Scientist: How does a small helical binder grip a surface where aromatic rings lie among charged side chains? Covering the rings can cost nearby polar groups their water. The target is a DUF2441 domain-containing protein from Erysipelotrichaceae.

Target sequence: MKLYHIDRSNQLKENKVIQLNKNFVNSDSEINNFFNSLFPSGISHHGEFYLNDYCTFPPSEICTYYLQHDINEIGIHATECYIELFRKAYYPHLPSRFTSLFALENIEDISLWPELTQSKYRIFEIEYTEKIYKFDASFIKAVVSQINGENNQTQISFCPITVLNEINKYLSGKLSDTPQPEILLPLPVTIGKEIYL

Starting 84-residue minibinder: GDKKKAEEIQEDLRLIAQNEKRKQEYLGETEKQSVDMLIDVLLFVAEGLIGDDEEELKEIRKVLEKETVDDVLEYALDFVDENA

Predicted structure:
Amino acid sequence: MKLYHIDRSNQLKENKVIQLNKNFVNSDSEINNFFNSLFPSGISHHGEFYLNDYCTFPPSEICTYYLQHDINEIGIHATECYIELFRKAYYPHLPSRFTSLFALENIEDISLWPELTQSKYRIFEIEYTEKIYKFDASFIKAVVSQINGENNQTQISFCPITVLNEINKYLSGKLSDTPQPEILLPLPVTIGKEIYL
Amino acid sequence: GDKKKAEEIQEDLRLIAQNEKRKQEYLGETEKQSVDMLIDVLLFVAEGLIGDDEEELKEIRKVLEKETVDDVLEYALDFVDENA
Repeated sequence: MKLYHIDRSNQLKENKVIQLNKNFVNSDSEINNFFNSLFPSGISHHGEFYLNDYCTFPPSEICTYYLQHDINEIGIHATECYIELFRKAYYPHLPSRFTSLFALENIEDISLWPELTQSKYRIFEIEYTEKIYKFDASFIKAVVSQINGENNQTQISFCPITVLNEINKYLSGKLSDTPQPEILLPLPVTIGKEIYL
Repeated sequence: GDKKKAEEIQEDLRLIAQNEKRKQEYLGETEKQSVDMLIDVLLFVAEGLIGDDEEELKEIRKVLEKETVDDVLEYALDFVDENA
């Protein structure tokens, strides 16, 4: 079947085989050993972003101000880790987001992803013949919205059990009333031709 | 001004700009989103250095809102050198 990948890296080419990678490096050997036990074959580009150390911020007034205004990044990182932990515990047969490529089943669904298209992007076809794993990303967005307190004037807590319930809906393949479908393709994956809309 | 304090502020600004660029690469954050965030941080810094001069703070945003992250960072580093 034909699937569609939205590329924001500008590094892909037709017929490239996207591979798992070991671009995780930590100065602490215990952390590297733990990473290798969790992902012995490596990670995806998505995993590289969420599992590597990113900038460590000092507790200055300036960095504190920035982090308070950048709450979406913290909430997204936490959400991704909760999904992976919950997947390993209750859905170990499903692909990890940290070892998969994301794709769309229907190209019309690109309109549901303004965060992918509001900057420079490219679209690649993927001819795929194996089992596909389809999920509704609206449940992930609901978790992030809850953590950010978008429906709460005071963002001092969230209910962990409701967060886990949304993650369970995502991993179970449930569809919301307003779904945002995404496909996870376990790596490696061969990229097809670029298309233009 | 106090060169040590200025260097600490400048290092914080570099870390923030680096993280915004990382979000562009991995999350597809737009240049405008990153610029707006970095300008917000600069205005917070500027208020601490030169006080709440509403007209000057508005002019800083107007000058920078259509620039790149790198251009905003360069301006911010110079601003700190001049005013810290």

Colleague: All structures and binding outcomes here are computed predictions, with nothing measured. Each trial alters the parent, the best binder so far, so changed residues are always the binder's.

Scientist: Take L15V+N19R+M37E+L42F. In the first helix, L15 lies against target F57 and P58, while N19 touches F57 and hydrogen-bonds to Y66 and E73. In the second, M37 meets target Y66 and D70; L42 has no lasting contact.

Colleague: Computed binding drops sharply, and no reliable pose emerges. Putting charges beside target rings, with E37 also near target D70, may be costly, but the changes cannot be separated.

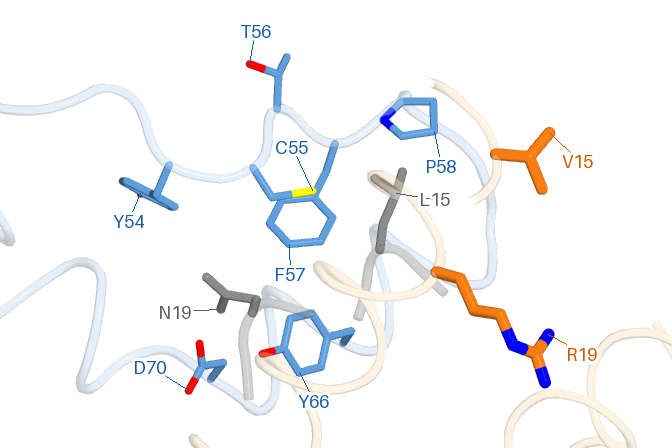
N19R and L15V laid onto the parent's pose near target F57, P58 and Y66, with old side chains gray, new ones orange and target residues blue. In every panel, a dashed line is a polar contact in that particular model; the text goes by what most predictions agree on, which may be fewer bonds.

Scientist: What about V41A? That second-helix valine rests on target Y65 and Y66.

Colleague: It is predicted to be neutral. Alanine only grazes target Y65, and binder D12 loses its packing against target I62, so these contacts seem to contribute little.

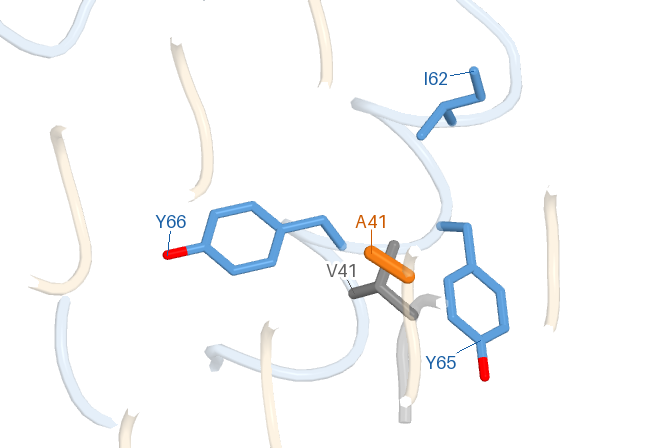
V41A beside target I62, Y65 and Y66.

Scientist: And N19M, replacing the amide that bonds to target Y66 and E73?

Colleague: Computed binding goes up, and this becomes the parent. Methionine nestles among target D53, Y54, F57 and Y66. A flexible nonpolar chain probably suits this aromatic pocket better than an amide, which must shed water to enter.

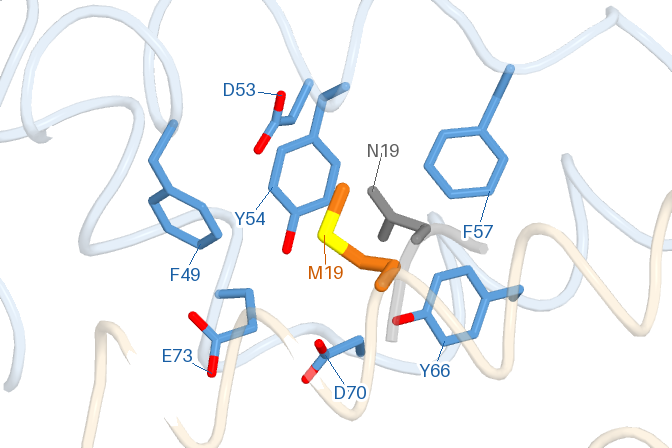
N19M among target D53, Y54, F57 and Y66.

Scientist: T30Y is in the loop after the first helix, where threonine touches target Q118.

Colleague: Predicted binding holds level, so the parent stays. Tyrosine touches the same residue. Binder Y26 gains a hydrogen bond to target H46 while binder R22 leaves target F49, perhaps an even trade.

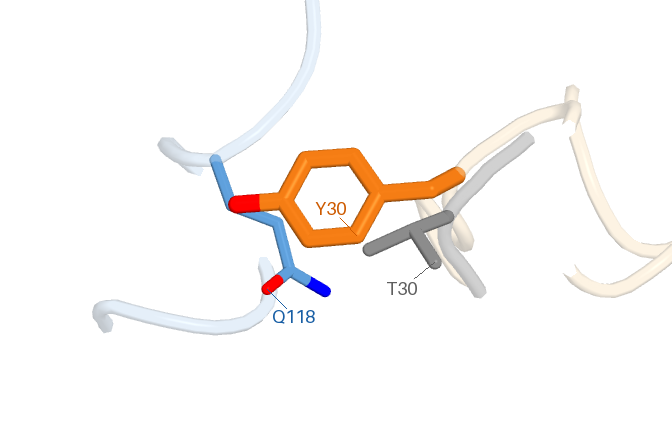
T30Y beside target Q118.

Scientist: How does L15F+M19Q+E29Y+D40N fare? L15 covers target F57 and P58, M19 fills the pocket, and loop E29 and second-helix D40 just brush target S119 and Y65, respectively.

Colleague: The set is predicted to be neutral and is not kept. F15 also reaches target T56, Q19 hydrogen-bonds to target Y54, and Y29 to target E73. Gains and losses may cancel.

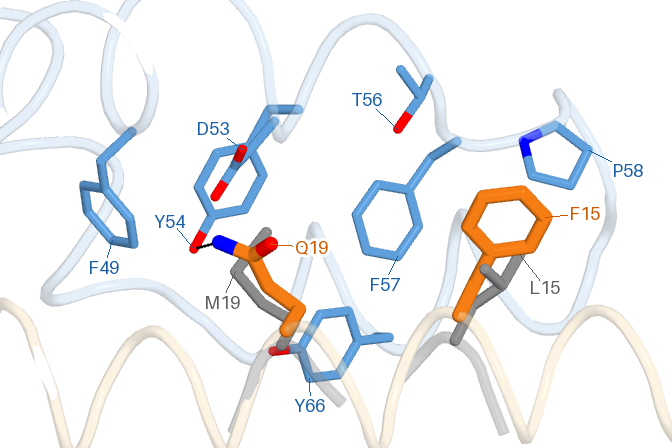
M19Q and L15F near target Y54, T56, F57 and P58.

Scientist: Consider E25R+G28A. Late in the first helix, E25 contacts target R8 and S9, with a backbone hydrogen bond to R8. Loop G28 skims target R8, E115 and Q118.

Colleague: Computed binding goes down. R25 keeps only target S9, and A28 meets target E115. Arginine may be repelled by target R8, or the turn may need glycine's flexibility.

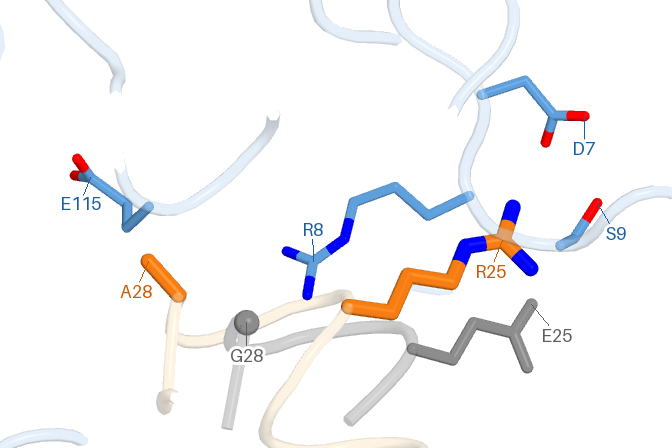
E25R and G28A near target R8, S9 and E115.

Scientist: What of R22D+K23Q? These first-helix residues form salt bridges, R22 with target D53 and K23 with target D70. R22 also touches target F49, and K23 bonds to target Y66.

Colleague: The pair is predicted to bind worse. Q23 hydrogen-bonds to target Y54, Y66 and D70, but both bridges are gone. D22 puts a negative charge beside target D53, a plausible penalty.

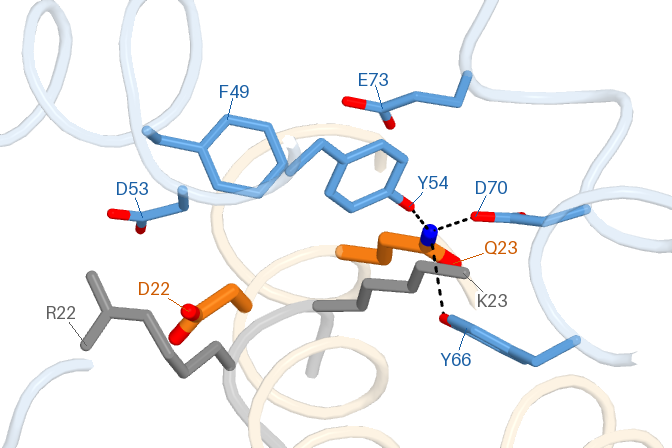
K23Q and R22D near target D53, Y54, Y66 and D70.

Scientist: E25S+G28H alters the glutamate against target R8 and S9, and the glycine near target E115.

Colleague: It is predicted to be deleterious. S25 retains the backbone bond but loses the packing, while H28 bonds to target R8 and touches E115 and L116. Again, losing either the glutamate or the glycine could be responsible.

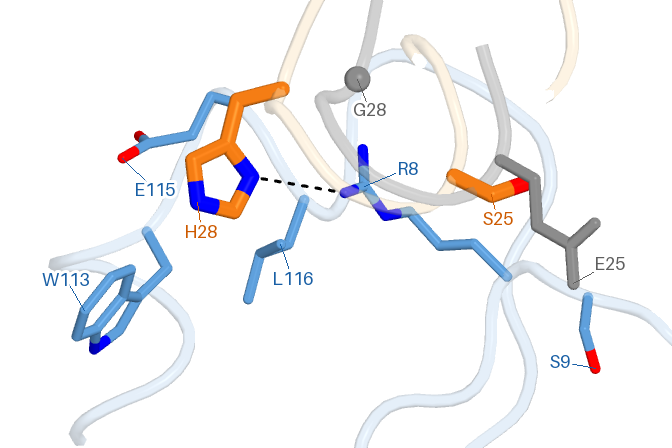
G28H and E25S near target R8, E115 and L116.

Scientist: Next is K23E+L27Y+E29Y+T30S. K23 pairs with target D70, L27 ends the first helix against target F49, E29 skims target S119, and T30 touches target Q118.

Colleague: This is predicted to bind better and becomes the parent. Y27 spreads across target F49, E73, I76 and H77, hydrogen-bonding to Y54 and H77. Y29 bonds to target E73, E23 bonds to target Y54, and S30 loses contact. The tyrosines' broad surfaces and hydroxyls may outweigh repulsion between E23 and target D70, though no single change can claim the gain.

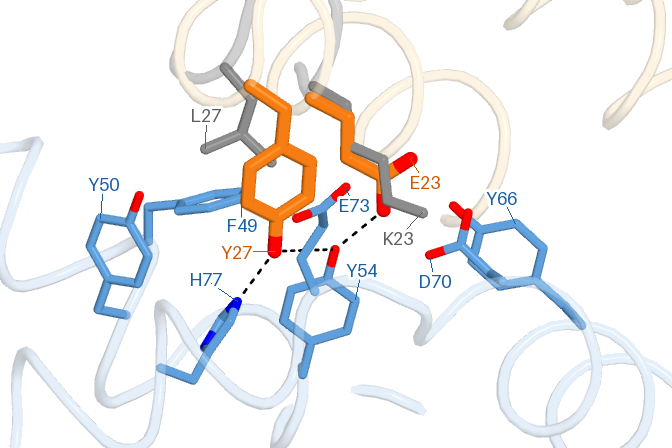
L27Y and K23E near target F49, Y54, D70 and H77.

Scientist: And L15Y+V63A? L15 now touches just target F57; V63, in the third helix, has no persistent target contact.

Colleague: Computed binding rises, and both changes carry forward. Y15 lies on target T56 and F57 and hydrogen-bonds to T56, including its backbone. A ring anchored by its hydroxyl is the likelier cause, although A63, still away from the target, could act through the fold.

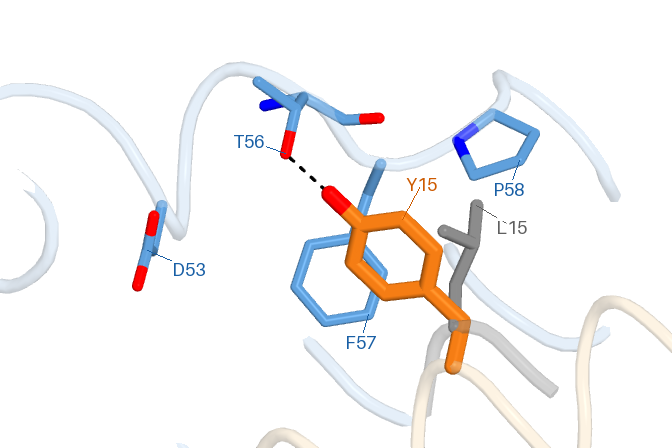
L15Y beside target T56 and F57.

Scientist: D12E+Y26K is within the first helix. D12 bonds to target S60 and touches I62 and C63. Y26 lies along target H46, F49 and Y50, with hydrogen bonds involving backbone atoms.

Colleague: It is predicted to bind far worse, even though K26 forms a salt bridge with target D53. K26 leaves target H46, E12 leaves target I62, and binder Y15 loses target T56. The new charge pair apparently cannot repay the disrupted packing.

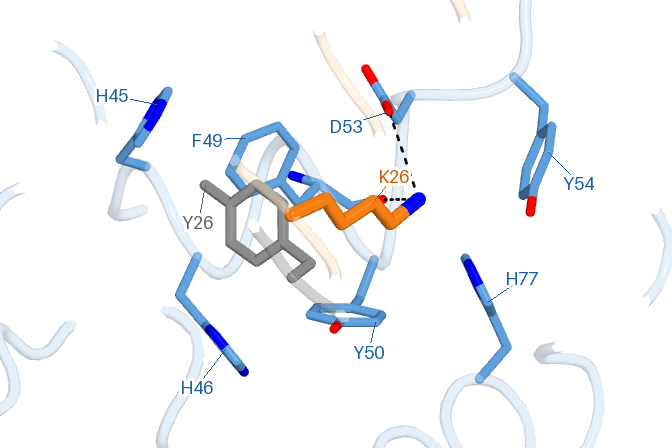
Y26K near target H46, F49, Y50 and D53.

Scientist: What about M19H+K66N? M19 now contacts target F49 as well as its earlier neighbors. Binder K66 is in a loop, with no stable target contact.

Colleague: Computed binding falls steeply. H19 hydrogen-bonds to target D53 and Y66 but gives up F49 and Y54, and binder Y26 loses hydrogen bonds. N66 remains out of contact, so I suspect the rigid polar ring fits poorly.

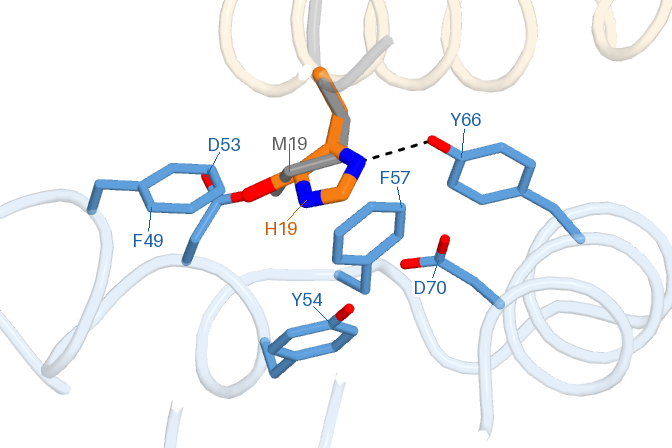
M19H among target F49, D53, Y54 and Y66.

Scientist: In Q24M+D40N, first-helix Q24 has a backbone hydrogen bond with target R8, and D40 grazes target Y65.

Colleague: The pair is predicted to be strongly deleterious, with no dependable pose. D40N appeared earlier in a neutral set, which casts some suspicion on Q24M, but the contacts don't explain the loss.

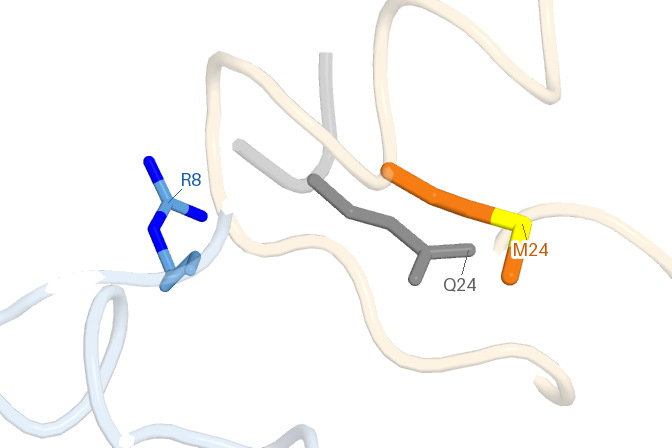
Q24M near target R8.

Scientist: Then Y15L+Q24M, replacing the tyrosine on target T56 and F57 along with that same glutamine?

Colleague: Computed binding declines. L15 touches target F57 and P58 but loses T56, while M24 keeps the backbone bond to target R8. That fits a useful role for Y15, though Q24M may share the cost.

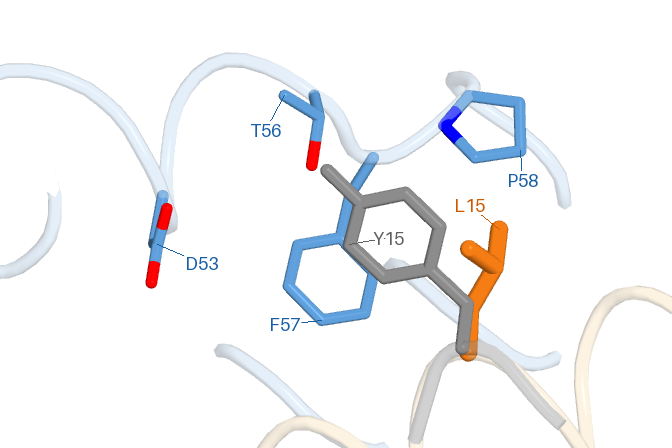
Y15L near target T56, F57 and P58.

Scientist: Take I9V+M19E+E23Q+E25N, all in the first helix. I9 rests on target I62, M19 occupies the pocket, E23 bonds to target Y54 and Y66, and E25 touches target R8 and S9.

Colleague: It is predicted to bind much worse, and its placement is uncertain. Burying glutamate beside target D53 is an obvious suspect, but the other changes may contribute.

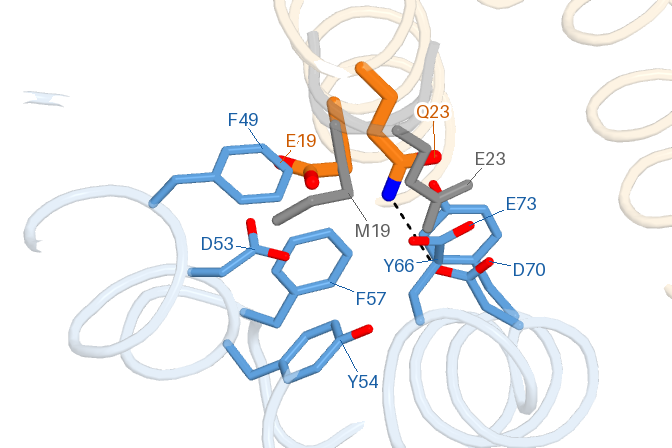
M19E and E23Q near target D53, Y54, Y66 and D70.

Scientist: And Y15F+M19H+Y27L+K58E? Y15 holds target T56, M19 the pocket, and Y27 the patch from target F49 to H77. Third-helix K58 has no regular target contact.

Colleague: Computed binding goes down. F15 keeps only target F57, and L27 only target F49 and I76. H19 bonds to target E73 but covers less of the pocket, and binder R22 loses its bridge to target D53. These losses probably add up.

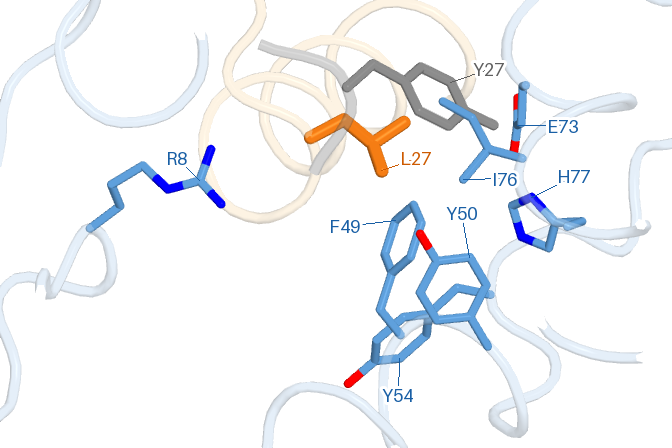
Y27L near target F49, E73, I76 and H77.

Scientist: What does M19Q do alone, given methionine's contacts with target F49, D53, Y54, F57 and Y66?

Colleague: It is predicted to be deleterious. Glutamine retains only target F57 and Y66, and binder Y26 loses target H46. With the two side chains similar in size, polarity is the likely problem. Other changes, or the different parent, may have masked it in the earlier neutral set.

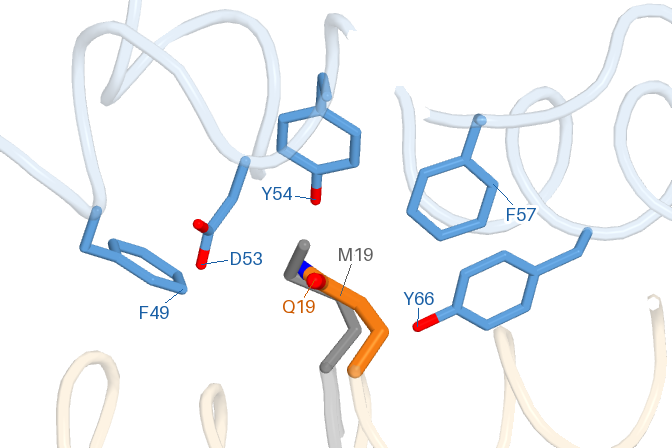
M19Q among target F49, Y54, F57 and Y66.

Scientist: Consider E23Y+V45N. E23 touches target F49 and bonds to Y54 and Y66, close to D70. Second-helix V45 rests on target I62.

Colleague: Computed binding plunges, leaving no trustworthy pose. Tyrosine may crowd the interface, or asparagine may spoil a nonpolar contact; this trial cannot distinguish them.

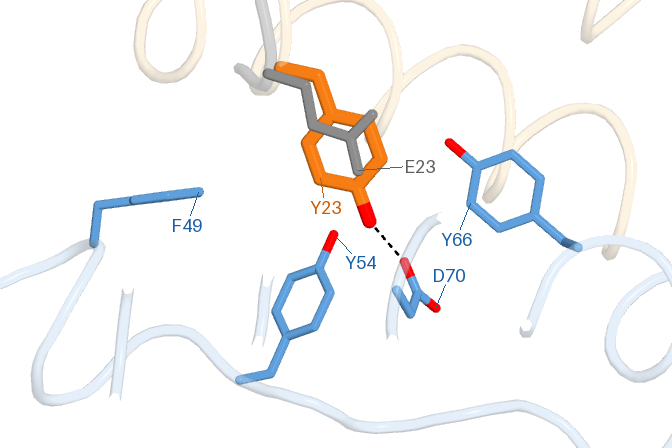
E23Y near target F49, Y54, Y66 and D70.

Scientist: Which design is best overall?

Colleague: The one carrying L15Y+N19M+K23E+L27Y+E29Y+T30S+V63A. It is predicted to bind far better than the start, with a confidently modelled interface.

Final sequence: GDKKKAEEIQEDLRYIAQMEKREQEYYGYSEKQSVDMLIDVLLFVAEGLIGDDEEELKEIRKALEKETVDDVLEYALDFVDENA

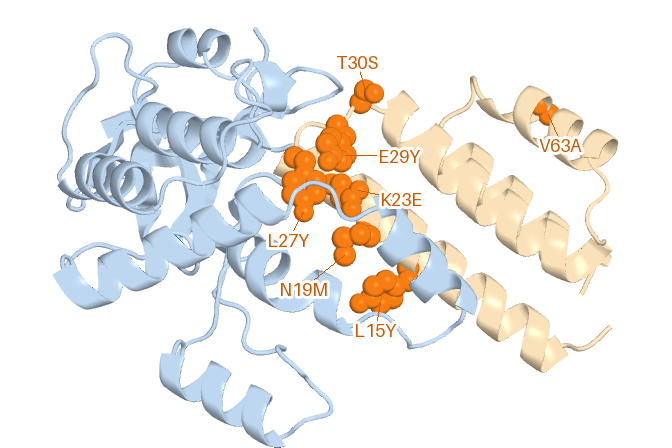
The whole final complex, with the target pale blue, the binder pale orange and side chains that differ from the start as orange spheres.

Scientist: So what does this target want from a binder?

Colleague: The predictions favor a helix with flexible, nonpolar M19 in the pocket lined by target F49, Y54, F57 and Y66. That preference is the best isolated. They also favor tyrosines that both pack and hydrogen-bond, though the evidence comes from combined changes: binder Y15 at target T56, Y26 at H46, Y27 at H77 and Y29 at E73.

The favored design keeps binder R22 opposite target D53, short D12 at target S60, and nonpolar I9, I16, F44 and V45 around target I62. Binder positions 30 and 41 seem tolerant. The predictions discourage polar or charged residues at 19 and an acid at 22, and suggest caution with binder Q24, E25 and G28. New hydrogen bonds or salt bridges that come at the expense of packing on the target's rings tend to accompany weaker predicted binding.